# Edits to a nanobody against a Clostridiaceae acyl-CoA thioesterase

The target is an acyl-CoA thioesterase from a Clostridiaceae bacterium.

Target sequence: MGEQNDIPGVPDARDFSSERDHGAMVKKRSDSHTEHVQIVMYRHTNGSGRLFGGALLEMIDVVGAICARRHAENQVTTVAIDHLSFRAPAELNSTILLVSEIDSVGNTSMKVRVSTFVETLDGKREEINIAYLTYVALDDNNCPTRVPRLLEDLPGGEGSRT

Starting nanobody, numbered sequentially: QVQLVESGGGSVQAGGSLRLSCAASGSTSRIFLMGWYRQAPGKQRELVAAITINGRTNYADFVKGRFTISRDNAKNTVYLQMNSLKPEDTAVYYCKADKLPEDDYLLTIEYWGQGTQVTVSS

Structure prediction before any mutation:
Amino acid sequence: MGEQNDIPGVPDARDFSSERDHGAMVKKRSDSHTEHVQIVMYRHTNGSGRLFGGALLEMIDVVGAICARRHAENQVTTVAIDHLSFRAPAELNSTILLVSEIDSVGNTSMKVRVSTFVETLDGKREEINIAYLTYVALDDNNCPTRVPRLLEDLPGGEGSRT
Amino acid sequence: QVQLVESGGGSVQAGGSLRLSCAASGSTSRIFLMGWYRQAPGKQRELVAAITINGRTNYADFVKGRFTISRDNAKNTVYLQMNSLKPEDTAVYYCKADKLPEDDYLLTIEYWGQGTQVTVSS
Repeated sequence: MGEQNDIPGVPDARDFSSERDHGAMVKKRSDSHTEHVQIVMYRHTNGSGRLFGGALLEMIDVVGAICARRHAENQVTTVAIDHLSFRAPAELNSTILLVSEIDSVGNTSMKVRVSTFVETLDGKREEINIAYLTYVALDDNNCPTRVPRLLEDLPGGEGSRT
Repeated sequence: QVQLVESGGGSVQAGGSLRLSCAASGSTSRIFLMGWYRQAPGKQRELVAAITINGRTNYADFVKGRFTISRDNAKNTVYLQMNSLKPEDTAVYYCKADKLPEDDYLLTIEYWGQGTQVTVSS
């Protein structure tokens, strides 16, 4: 008998629970793509006329968590900020755009890349920050739960989006 | 490795209160969930309360508002405030921490404390 954790007691139609097995799902990276646009207001600065790093980090974590929730179809919690690269400041009254997408998935975890741009009035975007954050999906009992696979990771799936 | 040290257990009369503490030390980065479990003699270990790093809490039904879990992220410590204690709350209480390894394809790692005895006499 070949023992695998996911095979004994194969469910029939009468044995399913109301909760879906998200580990069996496949989703596209684009299904969770999340953007946030914000004008840097005075409250986002600390009197310097520049976006305060703490305020930006909060925006990054929120956008990243929403991206992770959309993929997981469950609540999520932040595990770590794995990398944070500041390239340039943002001034008061600047338009900033935060763009998030799933970088990779583990069993119960998701790594999300969040890029922050300053958008100039002519519509050009200059990347000012890149962050990588790790989230874990949690079920209704606050237990780690499996997340969907990425279609882009499967053989014969749609190619990775650059 | 993560070490979990529980304290605050002891004996109390029914209706009394106790506060359990669990301090995490060692390689505590990427701990995302901590909680309390209990085990009475001859019974299976059961969840009492859990809390995420973001403060989301979960309680077993038998708690019915008598217990409150909280955490101090700066100290890597979780607390269980236990009020209106009943004799059926008598058990060894274990702290648990869940950590995500650096390799995301590995399962989460569970760490357990040694347990602290709570005895509630009538």

All structures and binding effects are computed predictions, not measurements.

## L to F at position 107

Binder L107, in CDR3, rests against target N107. The mutant is predicted to engage the target about as strongly as the starting design, which remains the reference, or best design so far. F107 meets the same residue, so the ring apparently adds little.

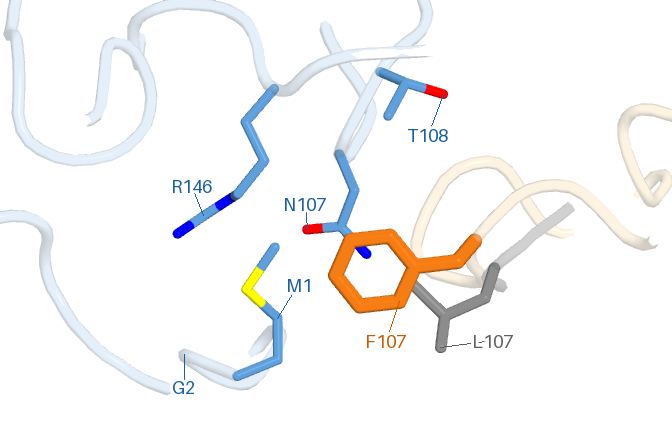
L to F at position 107 near target N107, T108 and R146, with the old side chain gray, the new one orange and target residues blue. The close-ups each come from a single predicted structure, whose polar contacts are dashed; the text follows the consensus of the predictions, so the two can differ.

## R to M at position 30 and R to V at position 56

In CDR1, R30 lies against target V79 and forms a salt bridge with D82. In CDR2, R56 contacts target Q75 and makes a backbone hydrogen bond to N142. The mutant is expected to bind less tightly than the reference and is dropped. It cannot be placed reliably. Losing the salt bridge may contribute, but the edits are not separated.

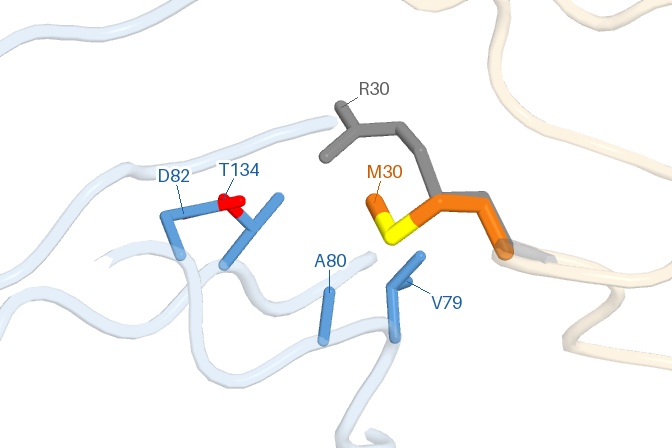
R to M at position 30, overlaid on the earlier pose, near target V79 and D82.

## L to D at position 107

This edit puts a carboxylate in place of the leucine touching target N107. It seems to enhance predicted affinity, and the mutant becomes the reference. D107 keeps the contact and adds a hydrogen bond, suggesting that the target's amide prefers a polar partner to leucine or phenylalanine.

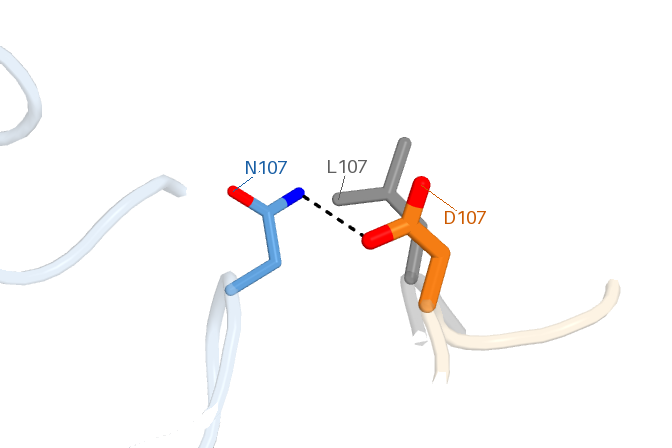
L to D at position 107 beside target N107, with the old binder overlaid on the new pose.

## L to P at position 100 and E to P at position 110

In CDR3, L100 sits against target V79 and S109, while E110 has no stable contact. The edits may make the binder far less potent in modelled binding, and both are discarded. No reliable pose emerges. Lost leucine packing or a loop distorted by either proline could be responsible.

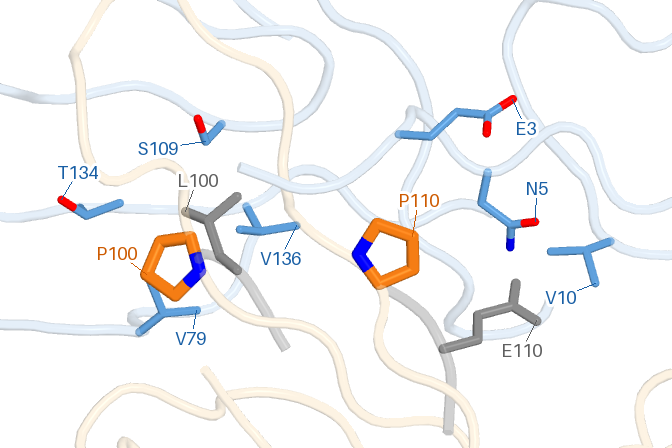
L to P at position 100 and E to P at position 110, with target V79, S109 and V136.

## R to D at position 56

In the current reference, binder R56 only grazes target Q75 and V76. The prediction for this mutant is weaker binding, so arginine stays. D56 makes no lasting contact. A short acidic side chain may lack the reach or charge needed here, though such faint contacts explain little.

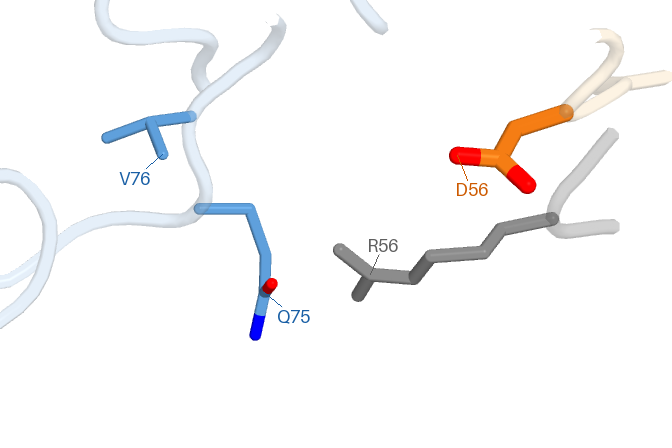
R to D at position 56 near target Q75 and V76.

## L to Y at position 100

Tyrosine replaces the binder leucine lying against target V79 and S109. The mutant is computed to engage the target far less strongly than the reference and is rejected. Its pose is uncertain. Together with the proline mutant, this suggests a site suited to leucine's size and shape.

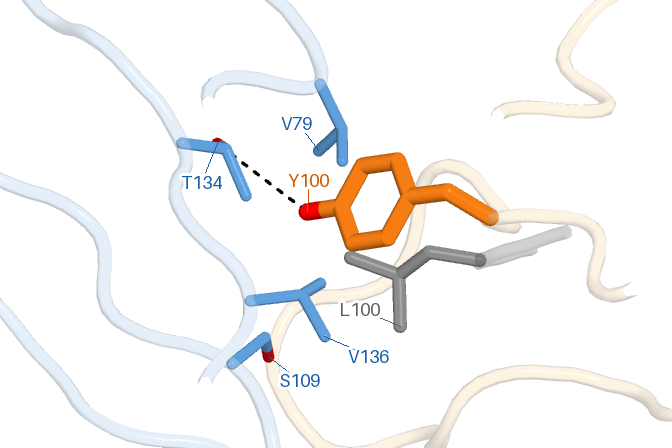
L to Y at position 100 among target V79, S109 and V136.

## N to G at position 54 and Y to D at position 105

N54 in CDR2 brushes target D61 and T78, and Y105 in CDR3 rests on target G106. The mutant is expected to bind about as well as the reference, which is retained. The pose shifts and neither new residue holds a contact, so both original side chains appear dispensable.

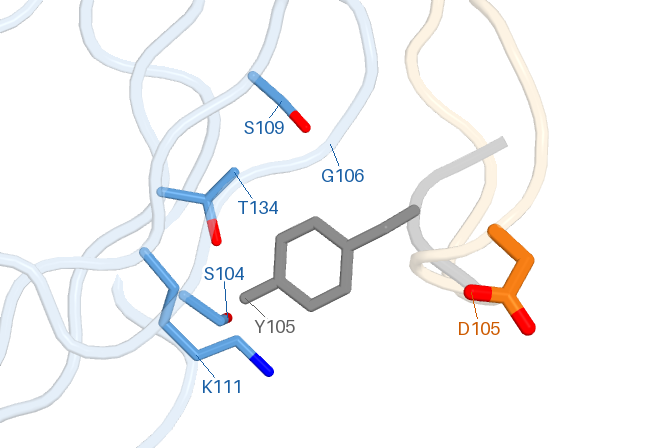
Y to D at position 105 near target G106, S109 and K111.

## Y to W at position 105

This edit enlarges the binder ring that touches target G106. It seems to leave predicted affinity intact and is not adopted. W105 spreads across target S104 to G106 and S109 to K111, with a backbone hydrogen bond to S109. Binder L106 gains a backbone hydrogen bond with target N107, and binder T108 meets target V136. Why these additions bring no benefit is unclear.

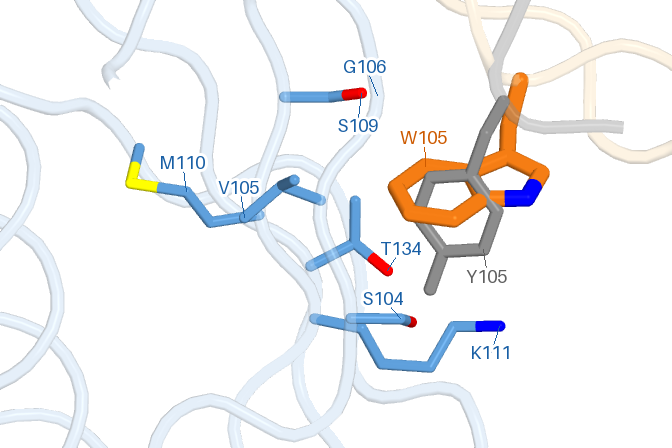
Y to W at position 105 beside target S104 to G106 and S109 to K111.

## A to N at position 50

Binder A50, in CDR2, scarcely reaches target N142. The edit may make the binder far more potent in modelled binding, and this mutant becomes the reference. N50 hydrogen-bonds to target N142 and the backbone of N141. The pose shifts: binder R56 and N58 regain hydrogen bonds to target N142 and N141, respectively, while binder T108 leaves target P144. The amide, which can both donate and accept hydrogen bonds, probably anchors CDR2 on this polar loop.

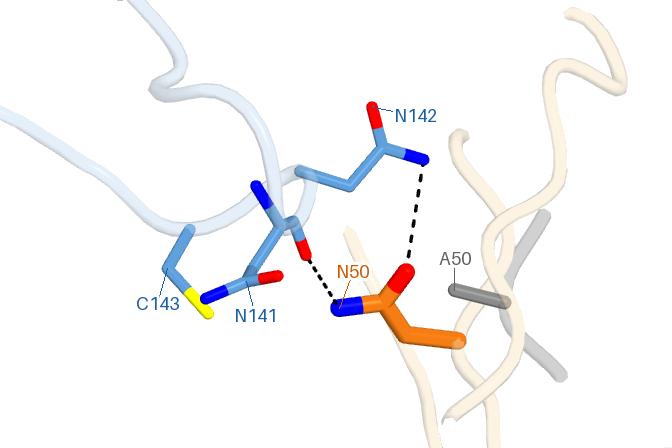
A to N at position 50 beside target N141, N142 and C143.

## D to S at position 98

Binder D98, in CDR3, makes marginal contact with target P144. The prediction here is about equal binding, and the reference stands. S98 has no persistent partner, while binder T108 returns to target P144. Position 98 appears peripheral.

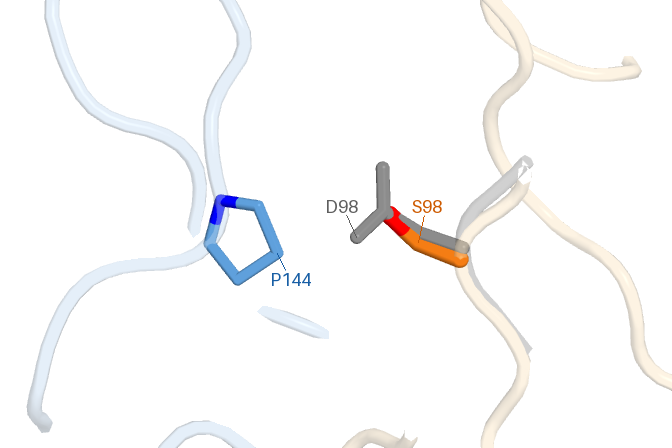
D to S at position 98 near target P144.

## L to Y at position 106

In CDR3, L106 lies on target G106 and shares a backbone-to-backbone hydrogen bond with target N107. The mutant is predicted to engage the target about as strongly as the reference and is not kept. Y106 preserves both interactions, which probably depend little on the side chain.

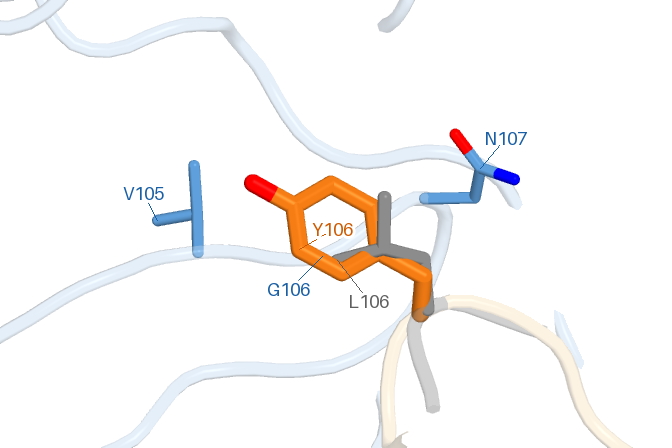
L to Y at position 106 beside target G106 and N107.

## T to S at position 52 and D to Q at position 107

T52 in CDR2 lightly touches target T77, L138 and N142, and binder D107 now only skims target N107. The mutant is expected to bind less tightly than the reference and is set aside. S52 settles against target T77 and binder T108 against P144, but Q107 has no stable contact and binder R56 loses a hydrogen bond to target Q75. The lost polar contacts may matter, though either edit could be the cause.

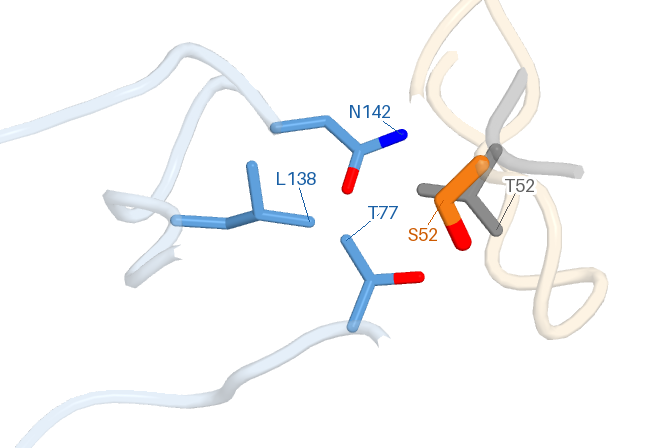
T to S at position 52 near target T77, L138 and N142.

## I to R at position 53 and T to Y at position 108

I53 in CDR2 grazes target T78, and T108 in CDR3 grazes the target's own T108. The pair seems to enhance predicted affinity, and both edits enter the reference. R53 only brushes target V79, whereas Y108 rests on target P144. Binder T52 and D107 gain packing against target T77 and N107, respectively. Aromatic rings often pair well with proline, but neither edit is tested alone.

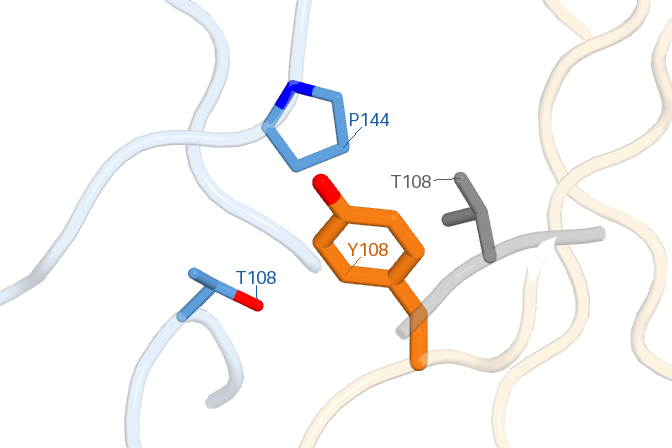
T to Y at binder position 108 near target T108 and P144.

## N to A at position 50

Binder N50 hydrogen-bonds to the backbones of target N141 and N142 and to the N142 side chain. Restoring alanine may make the binder far less potent in modelled binding, so asparagine stays. A50 hardly reaches target N142, and binder R56 loses its backbone hydrogen bond there, although binder L33 gains contact with that residue. This reversal supports the amide's role as an anchor.

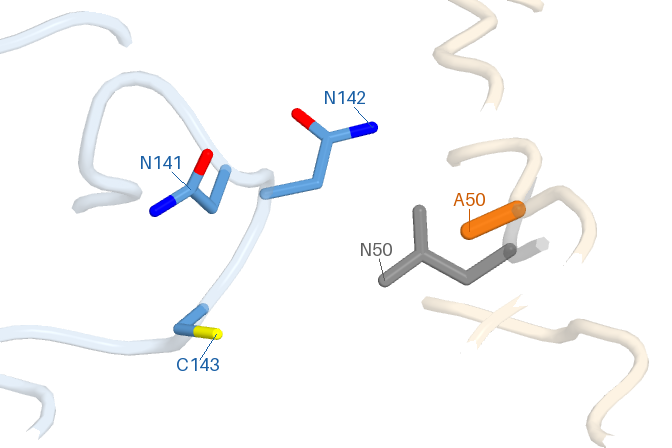
N to A at position 50 beside target N141, N142 and C143.

## N to Y at position 58

In CDR2, N58 lies against target N141 and N142 and hydrogen-bonds to the N141 backbone. For this mutant, predicted binding is about the same, and the reference is unchanged. Y58 touches both residues and also hydrogen-bonds to N141, apparently an even exchange.

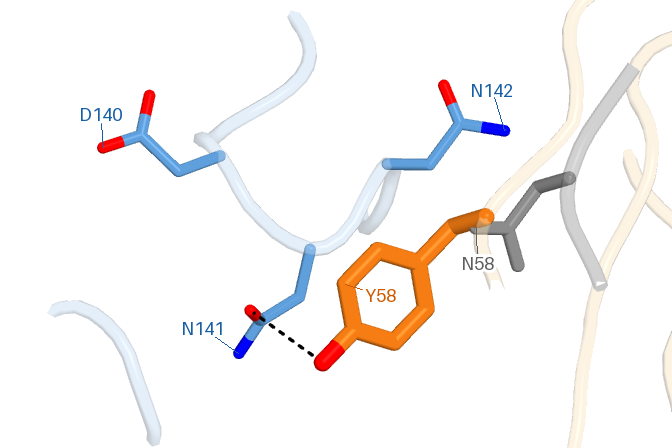
N to Y at position 58 near target D140, N141 and N142.

## The resulting design and the target's preferences

The best design carries four edits: A to N at position 50, I to R at position 53, L to D at position 107 and T to Y at position 108. It is predicted to bind far better than the start, with a confidently modelled interface.

Final sequence: QVQLVESGGGSVQAGGSLRLSCAASGSTSRIFLMGWYRQAPGKQRELVANITRNGRTNYADFVKGRFTISRDNAKNTVYLQMNSLKPEDTAVYYCKADKLPEDDYLDYIEYWGQGTQVTVSS

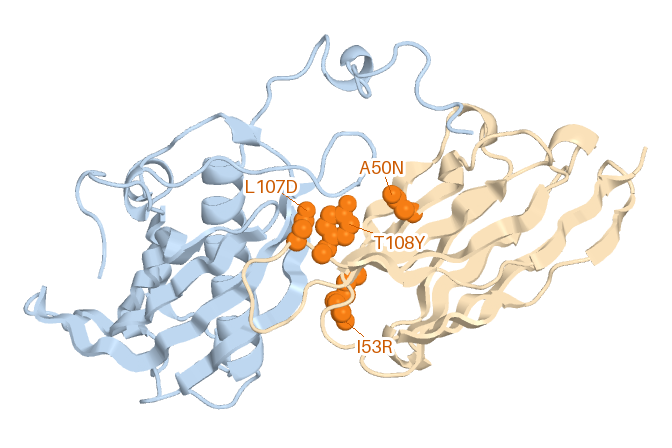
The final complex, with the target pale blue, the binder pale orange and side chains that differ from the start as orange spheres.

The predictions most clearly favor hydrogen bonds to the target's N141–N142 loop, made by asparagine at binder position 50 and supported by R56 and by asparagine or tyrosine at 58. On the target's strands, they favor leucine at binder position 100 against V79 and S109. Binder F32, never varied, covers target T77, V79, V136 and P144, while binder T52 meets T77 and R30 pairs with target D82. Aspartate at 107 suits target N107, and tyrosine at 108, against target P144, is favored in combination with R53.

The predictions argue against alanine at 50, aspartate at 56 and tyrosine at 100. They also disfavor the binder pairs M30 with V56, P100 with P110, and S52 with Q107. Larger aromatic side chains at 105, 106 or 107 bring no predicted gain, even where they touch more of the target.